# Designing a minibinder for a Microviridae nonstructural protein

Our target is a nonstructural protein from unclassified Microviridae.

Target sequence: MILQIFSVRDVQAEAFMQPFFAPAIGAALRSLTDAVNDEKHEFSKHSSDYTLYHLGSFDDNTGMVIPEDTPKRIISCLELVMKTTN

Starting binder: MSEAIREIMEFLESLLRRGYPEEFVEAVLEEFERRLREGGEEEDLDEEEIDDIFFMTYLDLLERFRS

Predicted complex (target, then binder):
Amino acid sequence: MILQIFSVRDVQAEAFMQPFFAPAIGAALRSLTDAVNDEKHEFSKHSSDYTLYHLGSFDDNTGMVIPEDTPKRIISCLELVMKTTN
Amino acid sequence: MSEAIREIMEFLESLLRRGYPEEFVEAVLEEFERRLREGGEEEDLDEEEIDDIFFMTYLDLLERFRS
């Protein structure tokens, strides 16, 4: 199976967080949306500081990692917030 | 209705409450529905496939809307 490799970049830390895998971008975005809208999660507290990037792919059958030429920006966590503002 | 669809509709409604333009939200919904029909005329899409279609649609339209 080909897994996609993602990381969230923290603009304040100027660093990419530990990467994670998902079978597709939709799965990654659903998980990230859940985190952004969880009041206990760091991503909910300053969502504009966090941006999702695609780093490459991983074939779990061969063990090959195929990186992007450069990390590809996908979306700011701010665009995944569902909280109502009064 | 599947859980993924319910959550997607709630997400789209939240965008309106957060002040996203109605035109944008309508465009996302219309394109999502179009892509669902292309994905399977009578086939039940699983929750992951529905999510993938939706989030790819949202990303595409965000790029167009913000450019």

Every structure here is modeled, so take each effect on binding as a prediction, never a measurement.

## The binder's first and third helices

We begin with R17Q, Y58I and L62M, and predicted affinity falls sharply. In the parent, our best design so far, Y58 and L62 rest against target I75, and Y58 hydrogen-bonds to the target's E79 backbone. Isoleucine cannot make that bond, which may matter, but the model offers no reliable complex to inspect. We keep the starting design.

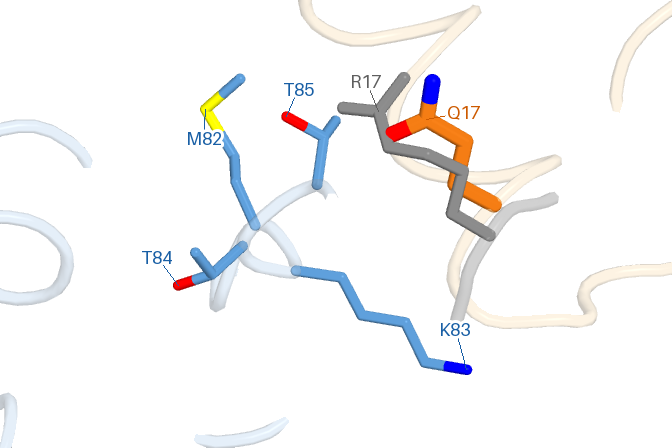
R17Q near target M82 and T84, with the old side chain gray, the new one orange and target residues blue. Each close-up shows one of several predicted models, with close polar atoms joined by dashes; a bond that most other predictions lack is treated as absent in the text.

Trial 2 combines R18Y, F55G and Y58L, which is predicted to be advantageous and gives us a new parent. Notice that the binder shifts. Position 18 leaves the target's L78 and V81 to lie against D34 and N37, hydrogen-bonding to D34. Binder F11 moves onto target R30, and binder Y20 bonds to target N37 and the L80 backbone. The smaller residues at 55 and 58 give up packing, but perhaps permit the move.

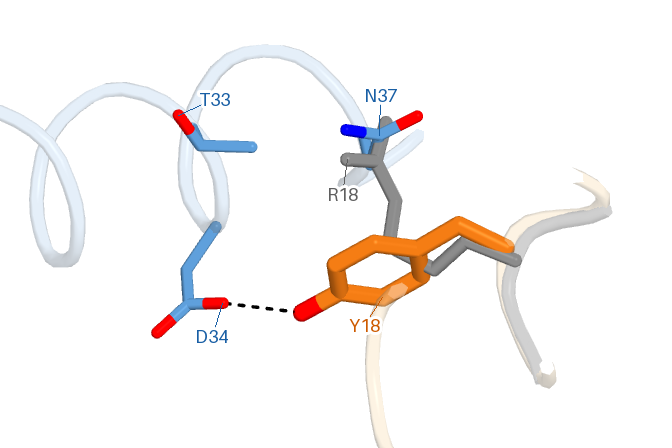
R18Y beside target T33, D34 and N37, with the old binder laid onto the new pose.

Next come E7K and D51Q, and we expect a weaker binder. Both acids formed salt bridges with target R30, and neither replacement does. Position 51 also loses most of its hold on target A24, G26 and A27. Negative charge seems to suit this patch, and both acids stay.

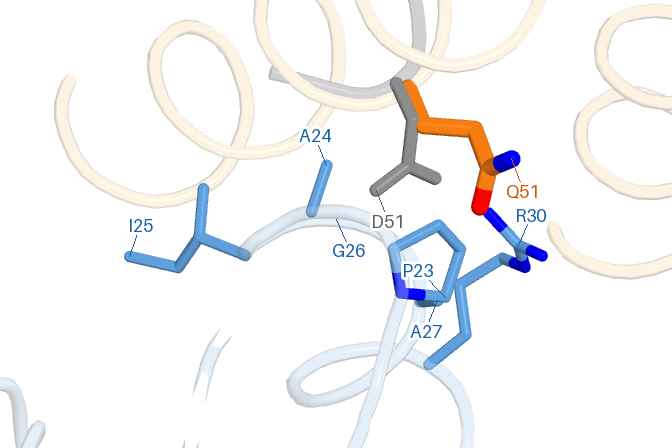
D51Q with target P23 through A27 and R30.

With D52N and R66N in trial 4, predicted affinity rises, and both edits carry forward. Position 52 only grazes target A24 and I25, before and after. Position 66 trades packing against target E79 for a hydrogen bond to its backbone, while binder Y20 settles against target N37. The short amide at 66 may fit better, though we cannot separate the edits.

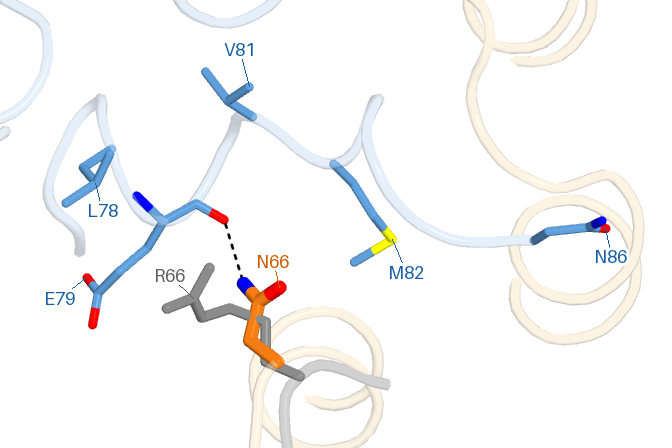
R66N near target L78, E79, V81 and M82.

Trial 5 brings F11W, Y18Q and N52D, a combination predicted to be damaging. W11 keeps the packing on target R30 and T33 and adds a hydrogen bond to D34. But Q18 abandons target D34 and N37 for M82, which binder F65 stops touching. Losing the tyrosine plausibly outweighs the new bond, and undoing N52 may contribute.

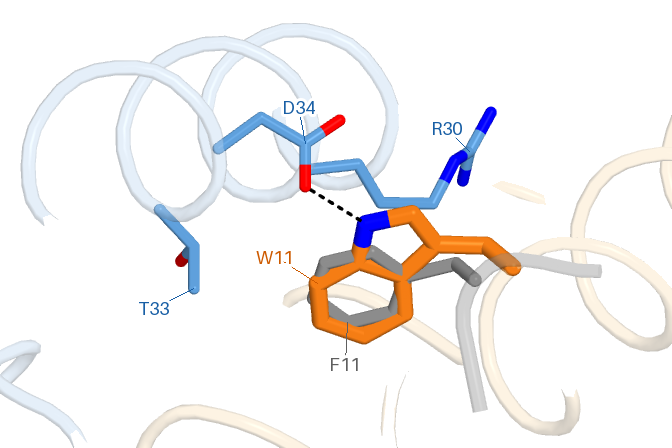
F11W beside target R30, T33 and D34.

## Around the target's P23 and M82 loops

What about P21F and D51Y? By the model, this variant is far less likely to bind. Binder P21 lay against target M82, while D51 bonded to the target's G26 and A27 backbone and paired with R30. A small acid suits the exposed backbone amides at the start of a helix, and tyrosine probably does not. With no trustworthy pose, that remains an inference.

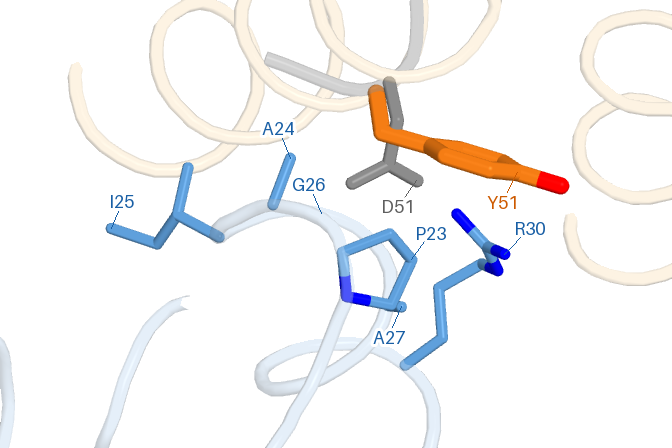
D51Y, laid onto the parent's pose, near target A24, G26, A27 and R30.

In trial 7, E48F and F65I lower predicted affinity. Position 48 still touches target M1 and P23, and position 65 still touches target M82. Elsewhere, packing is gained at target I75 and E79 and lost at N37 and L29. These contacts give no clear explanation.

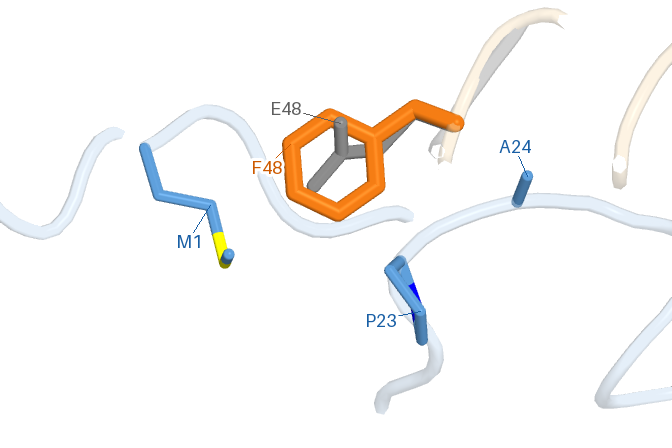
E48F with target M1, P23 and A24.

Trial 8 makes E7M, S14A, L62D and F65L, and is predicted to be severely damaging. The model cannot place this binder with confidence. Methionine cannot replace the salt bridge from E7 to target R30, and D62 would put a charge near the target's greasy I75 and L80 and acidic E79. Either could hurt, and the parent stands.

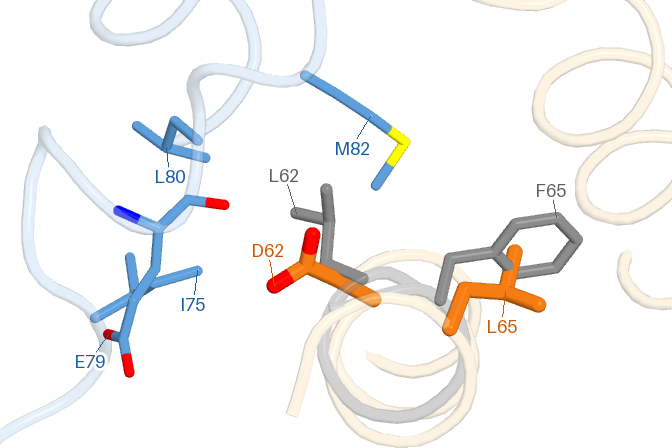
L62D and F65L, laid onto the parent's pose, near target I75, E79, L80 and M82.

## Around target L29 and R30

Now take A4V, L58F, L62V and E63D. This is expected to be a stronger binder, and it becomes the parent. Where L58 packed against target L29, F58 reaches L80 as well. V62 sits against target I75 and E79, which leucine only brushed. V4 just reaches target R30, and D63 comes close to the like charge of target E79. Better hydrophobic packing probably pays for that repulsion.

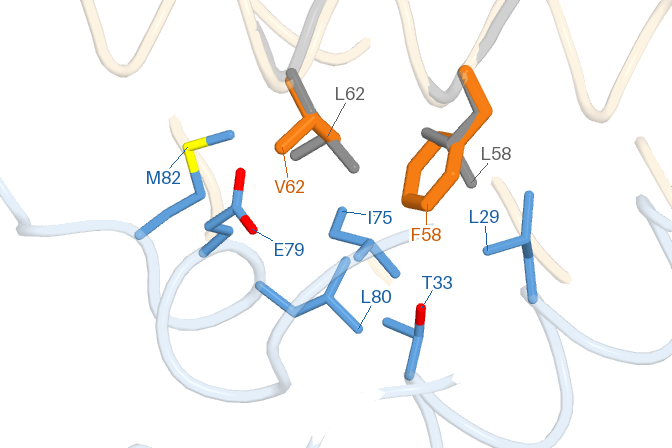
L62V and L58F among target L29, I75, E79 and L80.

Trial 10 tries F54H and F58P, and predicted affinity drops steeply. Binder F54 leaned on target R30, and F58 spanned target L29 and L80. No dependable complex emerges, but proline removes that ring and tends to break helices, so it is a reasonable suspect.

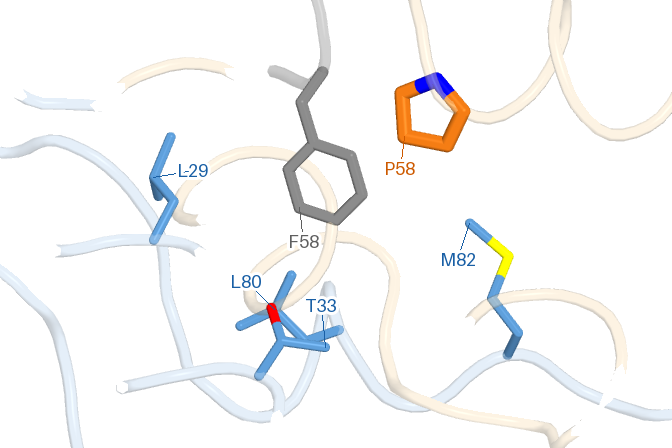
F58P, laid onto the parent's pose, near target L29, T33, L80 and M82.

With I8F, E48D, D51E and F65Y, we expect a much weaker binder. D48 loosens its contact with target M1 and P23, and F8 loses a faint touch on target R30. E51 keeps the salt bridge to target R30 but moves its packing from A24 and G26 to A27. Y65 stays on target M82. Side-chain length may matter, though these modest changes hardly explain so large a fall.

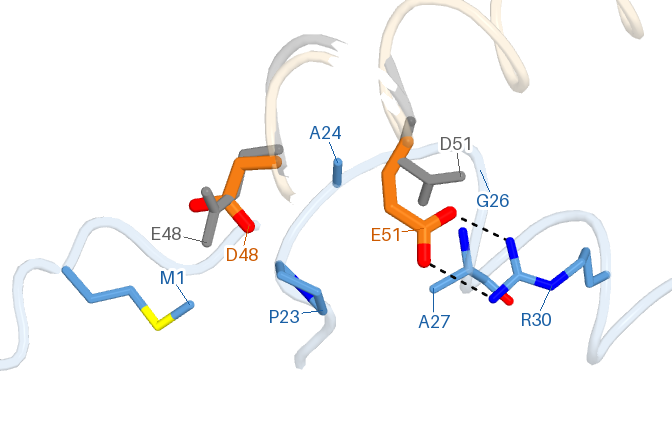
D51E and E48D with target M1, P23, A24, G26, A27 and R30.

## The target's T33–N37 stretch and its surroundings

Trial 12 introduces Y18L, F54Q, L59D and V62F, which the model finds much less likely to bind. Leucine cannot reproduce the hydrogen bond from Y18 to target D34, and D59 puts a charge where leucine nestled among target L29, I74 and I75. Both look costly, although there is no credible pose to check.

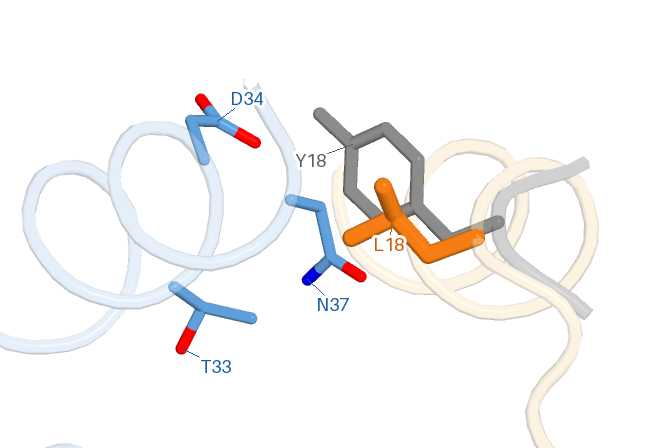
Y18L, laid onto the parent's pose, beside target T33, D34 and N37.

Then L15S and E48M are predicted to be tolerated, with essentially no change. Position 15 loses a glancing contact with target T33, which binder Y20 now packs against. M48 only skims target P23 and A24, suggesting that the packing of E48 on target M1 and P23 is dispensable. We keep the parent.

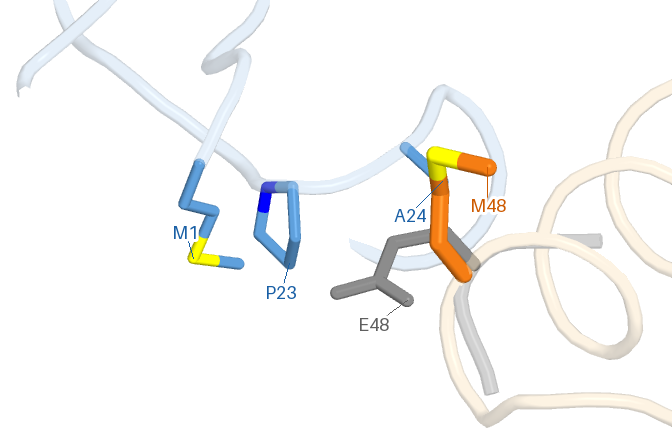
E48M near target M1, P23 and A24.

For I8V, Y18H, P21I and N66S, predicted affinity falls a long way, and the binder's placement becomes uncertain. I8 and P21 made only light contact, whereas Y18 bonded to target D34 and N66 to the target's E79 backbone. Histidine and serine can form hydrogen bonds too, but may be too short here.

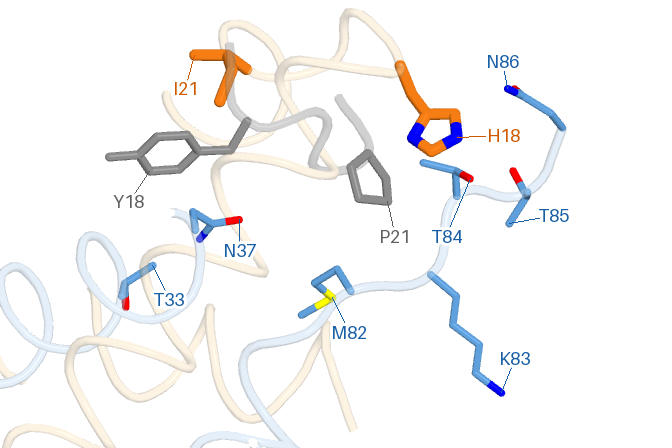
Y18H and P21I, laid onto the parent's pose, near target T33, N37 and M82 through N86.

Trial 15 groups Y18L, L59W and V62M, and is predicted to be highly damaging. Again we remove the tyrosine that bonded to target D34. The larger residues at 59 and 62 might also crowd the surface around target I75, but without a reliable complex we cannot tell.

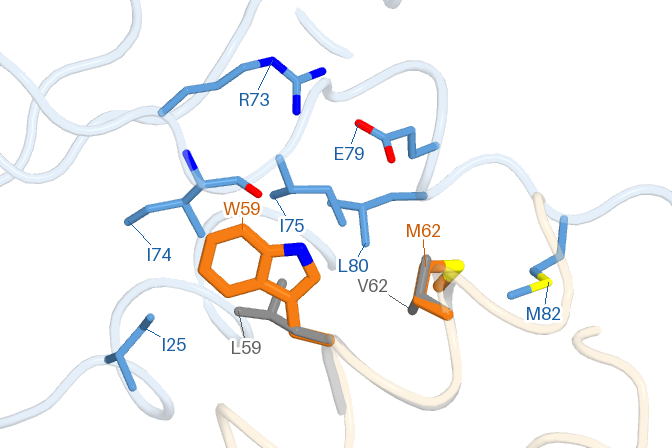
L59W and V62M, laid onto the parent's pose, near target I25, I74, I75 and E79.

L15V and F65I make binding far less likely, by the model. V15 no longer brushes target T33, binder I65 and F24 both lose target M82, and binder Y20 lets go of target N37. F65I also appeared in trial 7, where it kept that M82 contact, so its effect may depend on the edits around it.

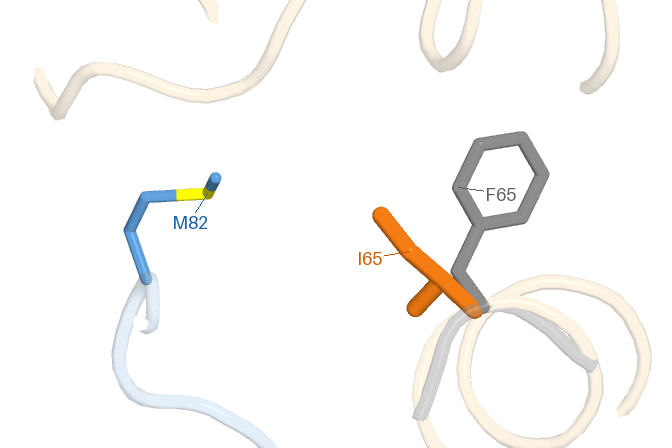
F65I beside target M82.

## The whole interface

Our best design is the one from trial 9, predicted to bind far better than the start. Relative to that start, it carries A4V, R18Y, D52N, F55G, Y58F, L62V, E63D and R66N.

Final binder: MSEVIREIMEFLESLLRYGYPEEFVEAVLEEFERRLREGGEEEDLDEEEIDNIFGMTFLDLVDRFNS

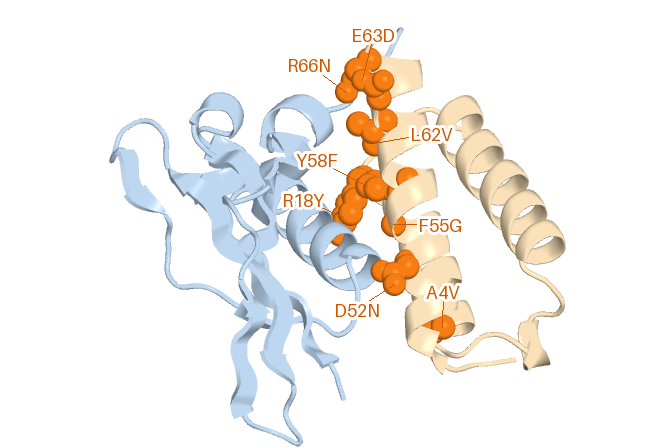
The final complex, with the target pale blue, the binder pale orange and side chains that differ from the start as orange spheres.

So what does this target want? Our edits came in groups, so each preference is an inference. The predictions favor acids at binder positions 7 and 51 facing target R30, with aspartate at 51 also meeting the backbone around target G26 and A27. They favor tyrosines at 18 and 20 for hydrogen bonds to target D34 and N37, and asparagine at 66 for the target's E79 backbone.

They also favor a fitted hydrophobic face: binder F11 and F54 against target R30, binder F58, L59 and V62 over target L29, I74, I75 and L80, and binder F24 and F65 on target M82. Binder position 48 seems more forgiving. The predictions argue against removing those acids or Y18, putting charge at 59 or 62, adding bulk at 51 or 59, and placing proline in the binder's third helix.